# Designing a minibinder against a GNAT family acetyltransferase

Target, a GNAT family acetyltransferase: MHIRAIEAKDDAVIRDIIRAGLKEHGLDVPGTAYFDPQLDSLSSFYAEDGRAYVVVCDDGGRVIGGAGYAEVPGSDGRIAELQKLYVSSDGRGSGASYQLIAQVETGARADGYSVLYLETHHRLQAAMHVYERTGFSLIDGPLGDAQHTTMDRFYRKSLVAEA

Starting binder: QSEIERRADAIRERVRAEIDDPELKAELDELFEEEADFLIELKEQGLEDEVEDYMASLKALARFELAEARARKAAQ

Computed backbone of the complex, before any changes:
Amino acid sequence: MHIRAIEAKDDAVIRDIIRAGLKEHGLDVPGTAYFDPQLDSLSSFYAEDGRAYVVVCDDGGRVIGGAGYAEVPGSDGRIAELQKLYVSSDGRGSGASYQLIAQVETGARADGYSVLYLETHHRLQAAMHVYERTGFSLIDGPLGDAQHTTMDRFYRKSLVAEA
Amino acid sequence: QSEIERRADAIRERVRAEIDDPELKAELDELFEEEADFLIELKEQGLEDEVEDYMASLKALARFELAEARARKAAQ
Repeated sequence: MHIRAIEAKDDAVIRDIIRAGLKEHGLDVPGTAYFDPQLDSLSSFYAEDGRAYVVVCDDGGRVIGGAGYAEVPGSDGRIAELQKLYVSSDGRGSGASYQLIAQVETGARADGYSVLYLETHHRLQAAMHVYERTGFSLIDGPLGDAQHTTMDRFYRKSLVAEA
Repeated sequence: QSEIERRADAIRERVRAEIDDPELKAELDELFEEEADFLIELKEQGLEDEVEDYMASLKALARFELAEARARKAAQ
């Protein structure tokens, strides 16, 4: 299992993974990432400074998931949002989501963000648990404008050392 | 002891056999106790598909958490 930066050749497969994951949980609806205009060209969207998207590949080099980050608008470069974390059915049980979260944290910290933020849905109970296991805390509401109005659970994690 | 607890215990024992450090064994035991409780809560909510998916990831989670614990000990 290997993680690398997204390339344009990955755009179609990662789009399909994201849509399949949303559809599996009945979240192929307005107010989720399913209809994001950038979904067909994630490599281009995440090419801007302060953004990144990584893909995880199996031992055969096949893309089985991905995750990225971008600045929360209006946060003055302080808050990054973890975005589009999805693993295909073939990648389940591999630990890919934990590896992807760790990679996003490293990248966001290196880009100078002090907070990593995410939005999720109460029906995604396993995902919520994974975020909590990796050090995210539930918060009362969104830290920025609600871009995905169907999402109803919000988490944050500090990227700076407490001591 | 529930079926979920027995299944989680089987996975825990396989991972536990790879560890010599008693402190890491204790952390693994605590992790699996918490994860078994979470899986039981998922089942009580009727989320059987999520129970199966999460159960399949427990070995990878345990190895990830142990790597984190080893890193924390080395940084002390």

All structures and binding effects here were computed, and none was tested experimentally.

## The helical face around target Gly95 and His129

Trial 1 changed binder alanine 60 to leucine. The alanine, in helix 3, grazed target Gly93, Ser94 and Gly95. In the model, the variant seemed to bind far less strongly than the parent, meaning the best design so far. No reliable pose emerged; leucine may have been too bulky beside this loop.

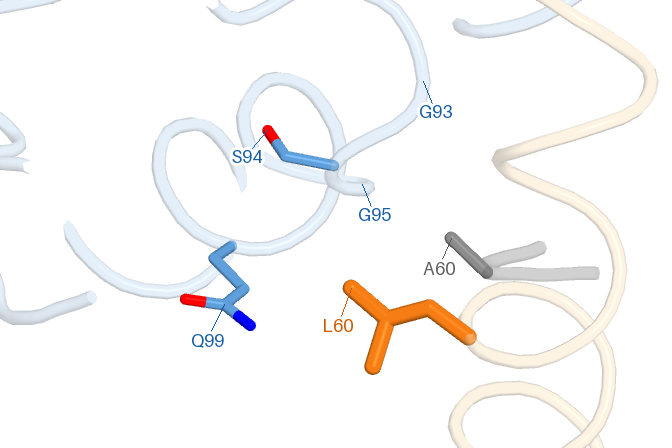
Alanine 60 to leucine near target Gly93, Ser94, Gly95 and Gln99, with the old side chain gray, the new one orange and target residues blue. Dashes in these pictures mark polar contacts in a single prediction; the text follows the consensus of the predictions, so the two can differ.

Trial 2 changed phenylalanine 38 to leucine and phenylalanine 64 to tryptophan. The original rings, in helices 2 and 3, rested on target His129 and Tyr98, respectively. Predicted binding was severely impaired, and the placement became uncertain. Either losing one ring or enlarging the other could have spoiled the aromatic packing.

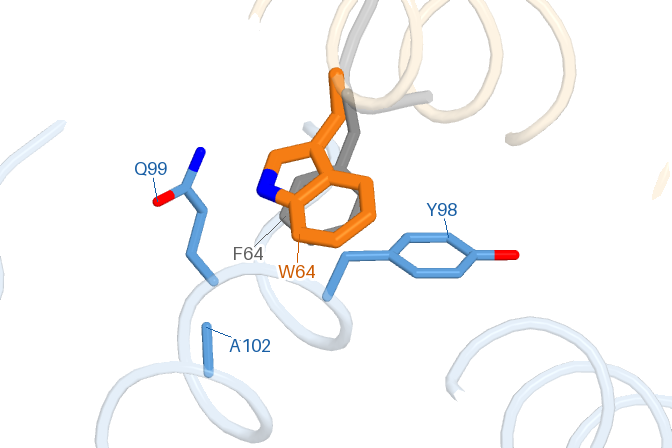
Phenylalanine 64 to tryptophan, overlaid on the parent's pose, near target Tyr98, Gln99 and Ala102.

Trial 3 changed glutamate 35 to aspartate and phenylalanine 64 to isoleucine. From helix 2, Glu35 packed against and hydrogen-bonded to target His129 and formed a salt bridge with Arg133; Phe64 lay on target Tyr98. The variant was classed as lowering predicted affinity. Its pose was unresolved. Aspartate kept the charge but perhaps lacked the reach, although isoleucine could also have contributed.

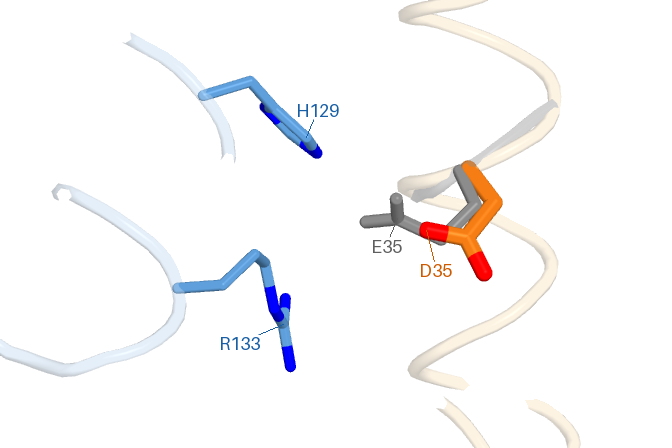
Glutamate 35 to aspartate, overlaid on the parent's pose, near target His129 and Arg133.

Trial 4 changed leucine 31 to glutamate and glutamate 50 to proline. Leu31, in helix 2, brushed target Arg133, while Glu50, early in helix 3, hydrogen-bonded to the backbone of target Ala126. Of the two designs, the parent was by far the better predicted binder. The variant had no dependable pose. Proline could not supply that side-chain hydrogen bond, but its effect was inseparable from the added charge.

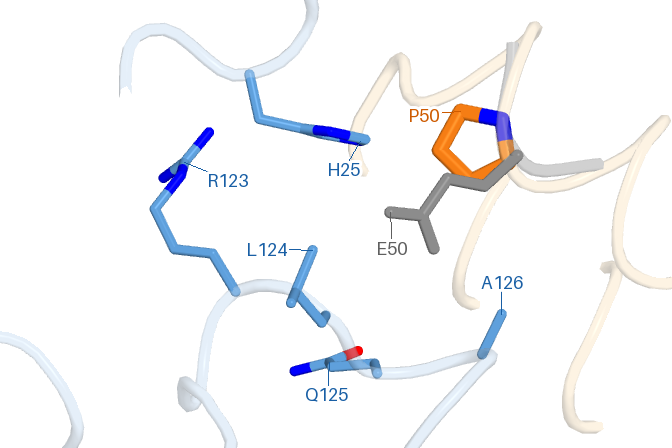
Glutamate 50 to proline near target His25 and Arg123 through Ala126.

Trial 5 changed glutamate 35 to alanine and glutamate 65 to glutamine. Both glutamates formed salt bridges with target Arg133, and Glu35 also engaged His129. The modeled variant appeared to bind less strongly than the parent. It could not be placed reliably, possibly because less negative charge remained to complement the arginine.

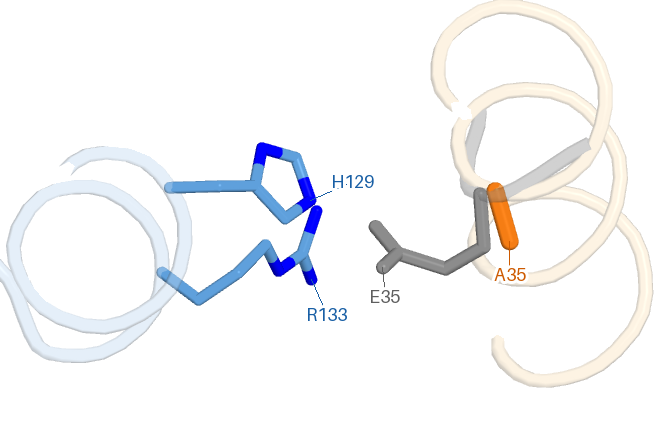
Glutamate 35 to alanine, overlaid on the parent's pose, near target His129 and Arg133.

Trial 6 changed glutamate 35 to glutamine and alanine 56 to glutamine. Glu35 linked target His129 and Arg133, while Ala56, in helix 3, skimmed target Gly93. Computed binding was greatly impaired, again without a trustworthy pose. Glutamine preserved length at 35 but not charge, and may have crowded the target loop at 56.

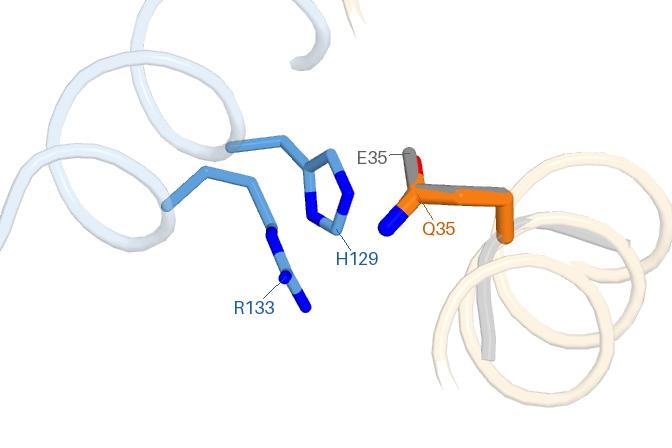
Glutamate 35 to glutamine, overlaid on the parent's pose, near target His129 and Arg133.

## Polar contacts from target Glu24 to Arg133

Trial 7 changed glutamate 50 to glutamine and alanine 69 to leucine. Glu50 hydrogen-bonded to the backbone of target Ala126; Ala69, in helix 3, had no persistent target contact. The variant was predicted to enhance affinity and became the parent. Gln50 packed against target His25 and hydrogen-bonded to the backbone of Arg123, Gln125 and Ala126, while Leu69 made no lasting contact. An amide both donates and accepts hydrogen bonds, which plausibly suited this exposed backbone, although neither substitution was tested alone.

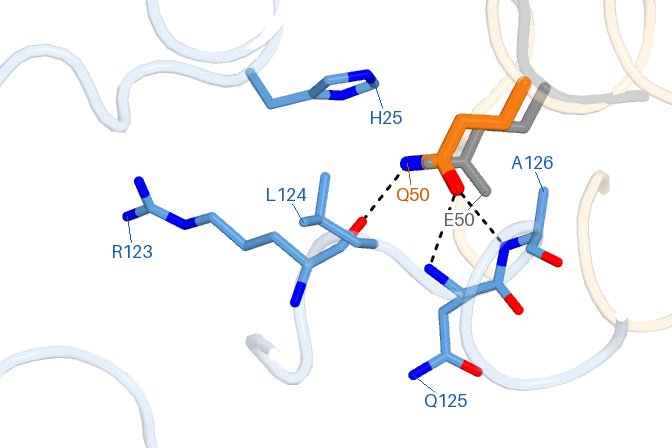
Glutamate 50 to glutamine near target His25 and Arg123 through Ala126.

Trial 8 changed glutamate 35 to arginine and alanine 60 to tyrosine. Glu35 engaged target His129 and Arg133, and Ala60 sat beside target Gly93 through Gly95. Between parent and variant, the predictions strongly favored the parent. Arg35 still touched target His129 but put positive charge beside Arg133. Tyr60 packed on target Gly95 and Gln99, hydrogen-bonding to the latter, while binder Phe64 moved from target Tyr98 to Thr134. Repulsion and disturbed packing may have outweighed the new contacts.

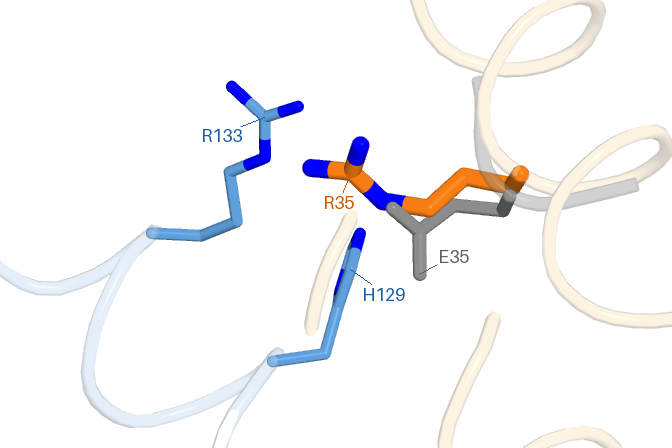
Glutamate 35 to arginine near target His129 and Arg133.

Trial 9 changed aspartate 53 to arginine and glutamate 65 to glycine, both in helix 3. Asp53 packed and formed a salt bridge with target Arg92 but lay near negatively charged Glu24; Glu65 paired with target Arg133. The variant seemed, by prediction, to bind less strongly than the parent. Arg53 gained a salt bridge to target Glu24 and a hydrogen bond to His25, but now faced Arg92, trading one repulsion for another. Gly65 lost target contact and may have destabilized the helix.

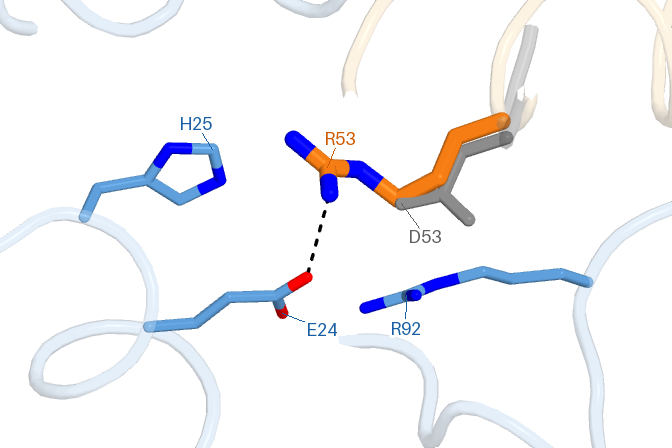
Aspartate 53 to arginine near target Glu24, His25 and Arg92.

Trial 10 changed tyrosine 54 to phenylalanine, in helix 3. The tyrosine lay against target Ala126 and His129. Predicted binding was impaired. Phenylalanine kept that packing, and binder Leu61 gained contact with target Arg133, so the contacts did not explain the loss. The hydroxyl may have mattered, since Tyr54 had hydrogen-bonded to target His129 in the starting design.

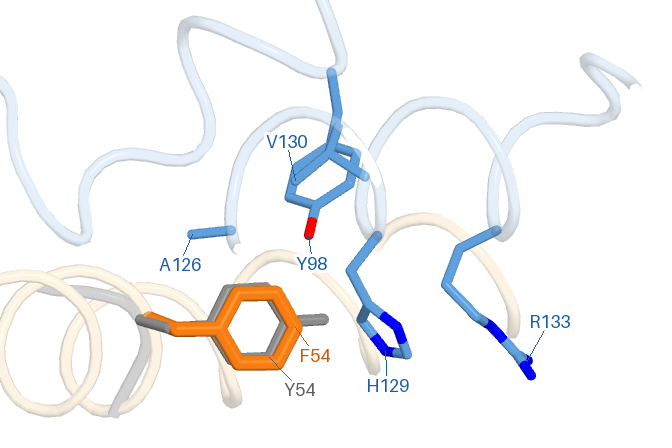
Tyrosine 54 to phenylalanine near target Tyr98, Ala126, His129, Val130 and Arg133.

Trial 11 changed glutamate 65 to valine. The glutamate formed a salt bridge with target Arg133. The variant was computed to be affinity-enhancing and became the parent. Val65 made no steady target contact, but binder Leu31 and Leu61 now packed on target Arg133, and binder Tyr54 reached target Val130. The benefit was probably indirect, arising from closer packing nearby. Because glutamine and glycine here had accompanied other substitutions, those earlier losses had not shown that this salt bridge was needed.

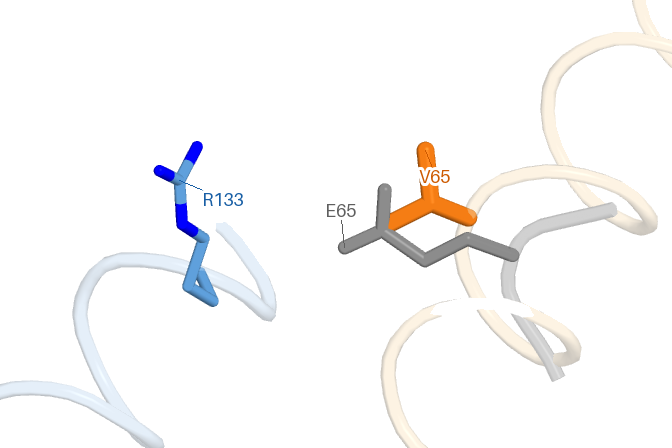
Glutamate 65 to valine near target Arg133.

## The glycine-rich loop and Tyr98 of the target

Trial 12 changed serine 57 to aspartate and leucine 61 to methionine, both in helix 3. Ser57 lightly touched target Gly93 and Tyr98; Leu61 packed on target Tyr98 and Arg133. Of the two designs, the variant was the better predicted binder, and it became the parent. Asp57 packed on target Gly93 and hydrogen-bonded to the backbone of Gly93, Ser94 and Gly95, while Met61 kept leucine's partners. Binder Glu35 and Phe38 lost packing on target His129 and Ala126, respectively. A carboxylate accepting bonds from backbone NH groups could explain the gain, though methionine may have shared the credit.

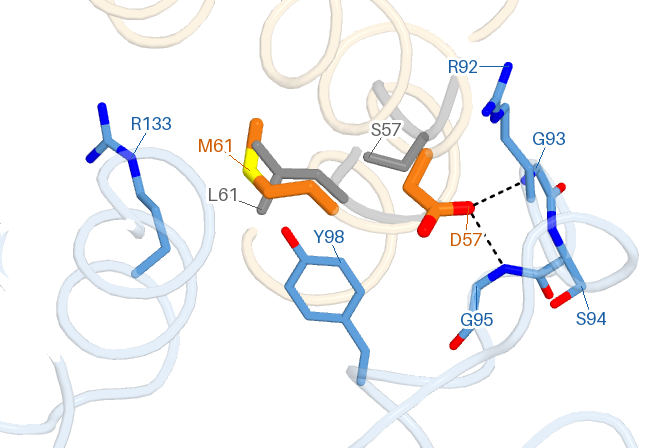
Serine 57 to aspartate and leucine 61 to methionine near target Arg92 through Gly95, Tyr98 and Arg133.

Trial 13 changed glutamine 45 to asparagine and phenylalanine 64 to valine. Gln45, in helix 2, grazed target Gln125; Phe64 packed on target Tyr98 and Thr134. The modeled variant appeared to bind about as strongly as the parent, which was retained. Asn45 lost contact, and Val64 kept only target Tyr98, suggesting that a ring at 64 was dispensable in this background.

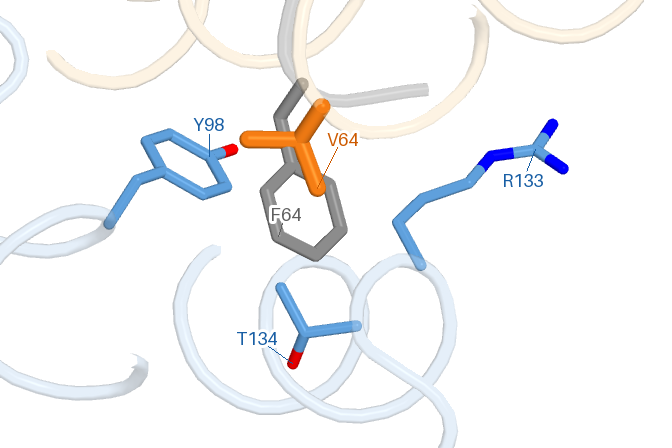
Phenylalanine 64 to valine near target Tyr98, Arg133 and Thr134.

## The surface around target Gln125

Trial 14 changed glutamine 50 to phenylalanine and phenylalanine 64 to leucine. Gln50 packed on target His25 and Leu124 and hydrogen-bonded to the backbone of Arg123, Gln125 and Ala126; Phe64 touched target Tyr98 and Thr134. Predicted binding was sharply impaired. Phe50 retained only target His25 and Leu64 only Tyr98, although binder Glu35 regained packing on target His129. Since valine had been tolerated at 64, the lost hydrogen bonds were the likelier cause.

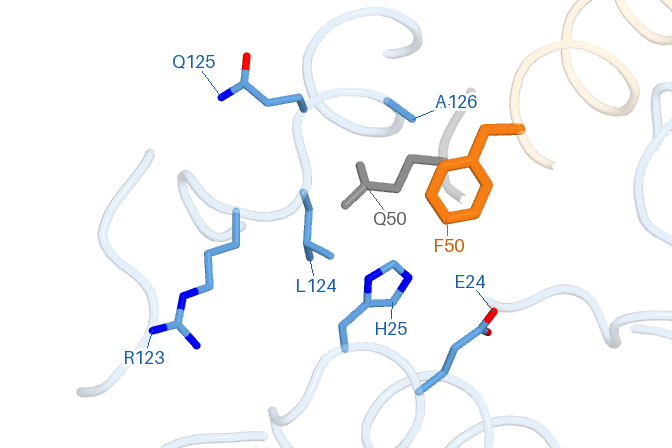
Glutamine 50 to phenylalanine near target Glu24, His25 and Arg123 through Ala126.

Trial 15 changed glutamate 35 to alanine and phenylalanine 38 to leucine. Glu35 bonded to target His129 and Arg133, and Phe38 rested on that histidine. The variant was rated as greatly lowering predicted affinity. No reliable pose remained, perhaps because the histidine lost polar and aromatic partners together.

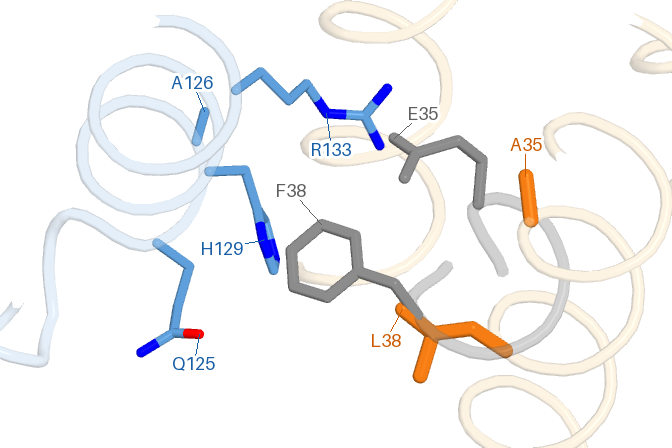
Glutamate 35 to alanine and phenylalanine 38 to leucine near target Gln125, Ala126, His129 and Arg133.

Trial 16 changed leucine 31 to glutamate and glutamine 50 to leucine. Leu31 packed on target Arg133, and Gln50 bonded to the backbone around target Gln125. Of the pair, the parent was much the stronger predicted binder. Glu31 formed a salt bridge with target Arg133, but Leu50 only grazed target Gln125. The pose shifted: binder Leu42 and Leu47 left that glutamine, while binder Ala56 and Ala60 settled against the target around Gly95. Losing the amide may have released this end of the interface.

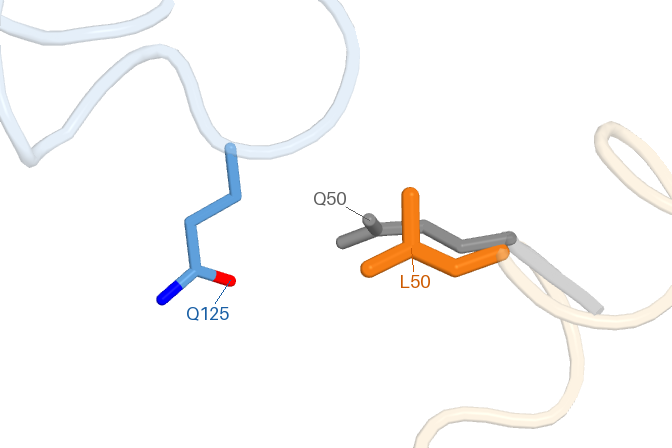
Glutamine 50 to leucine near target Gln125, with the parent overlaid on the variant's pose.

Trial 17 changed leucine 42 to alanine, in helix 2. The leucine packed on target Gln125. In the model, the variant seemed to bind about as strongly as the parent, which was kept. Alanine lost the contact, suggesting that it contributed little.

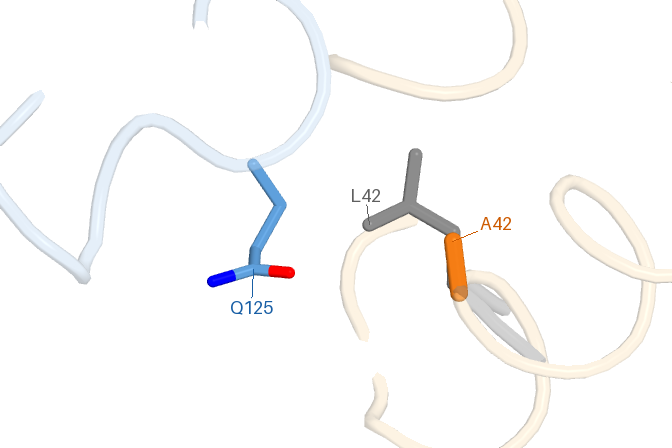
Leucine 42 to alanine near target Gln125.

## What the predictions favor

The best design came from trial 12 and was predicted to bind far better than the start, with a confidently modeled interface. It carried glutamate 50 to glutamine, serine 57 to aspartate, leucine 61 to methionine, glutamate 65 to valine and alanine 69 to leucine.

Final binder: QSEIERRADAIRERVRAEIDDPELKAELDELFEEEADFLIELKEQGLEDQVEDYMADLKAMARFVLAELRARKAAQ

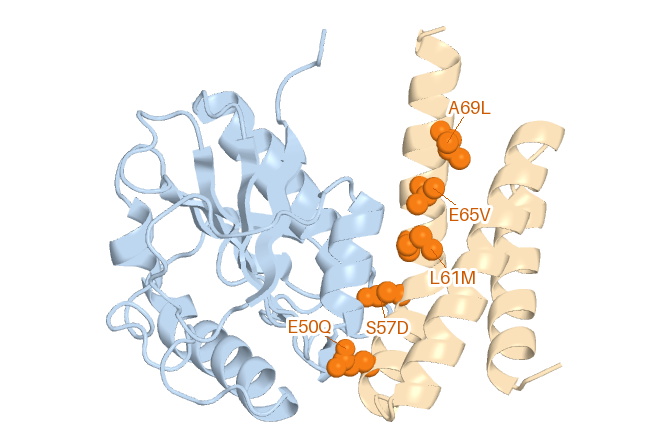
The final complex, with the target pale blue, the binder pale orange and side chains that differ from the start as orange spheres.

The predictions favor polar side chains matched to exposed target backbone: an amide at binder position 50 for Arg123 through Ala126, and a carboxylate at 57 for Gly93 through Gly95. Around target His129 and Arg133, they favor binder Glu34 and Glu35 for charge, Phe38 and Tyr54 for aromatic packing, and Leu31 and Met61 for hydrophobic contact. Binder Asp53 complements target Arg92. Valine is preferred to glutamate at 65, while 42 and, in part, 64 tolerate smaller hydrophobic residues.

The models disfavor bulk at 60, removing the hydroxyl at 54, nonpolar residues at 50, and shortening, neutralizing or reversing the charge of Glu35. Only the first two cautions rest on single substitutions; the others are inferred from paired changes.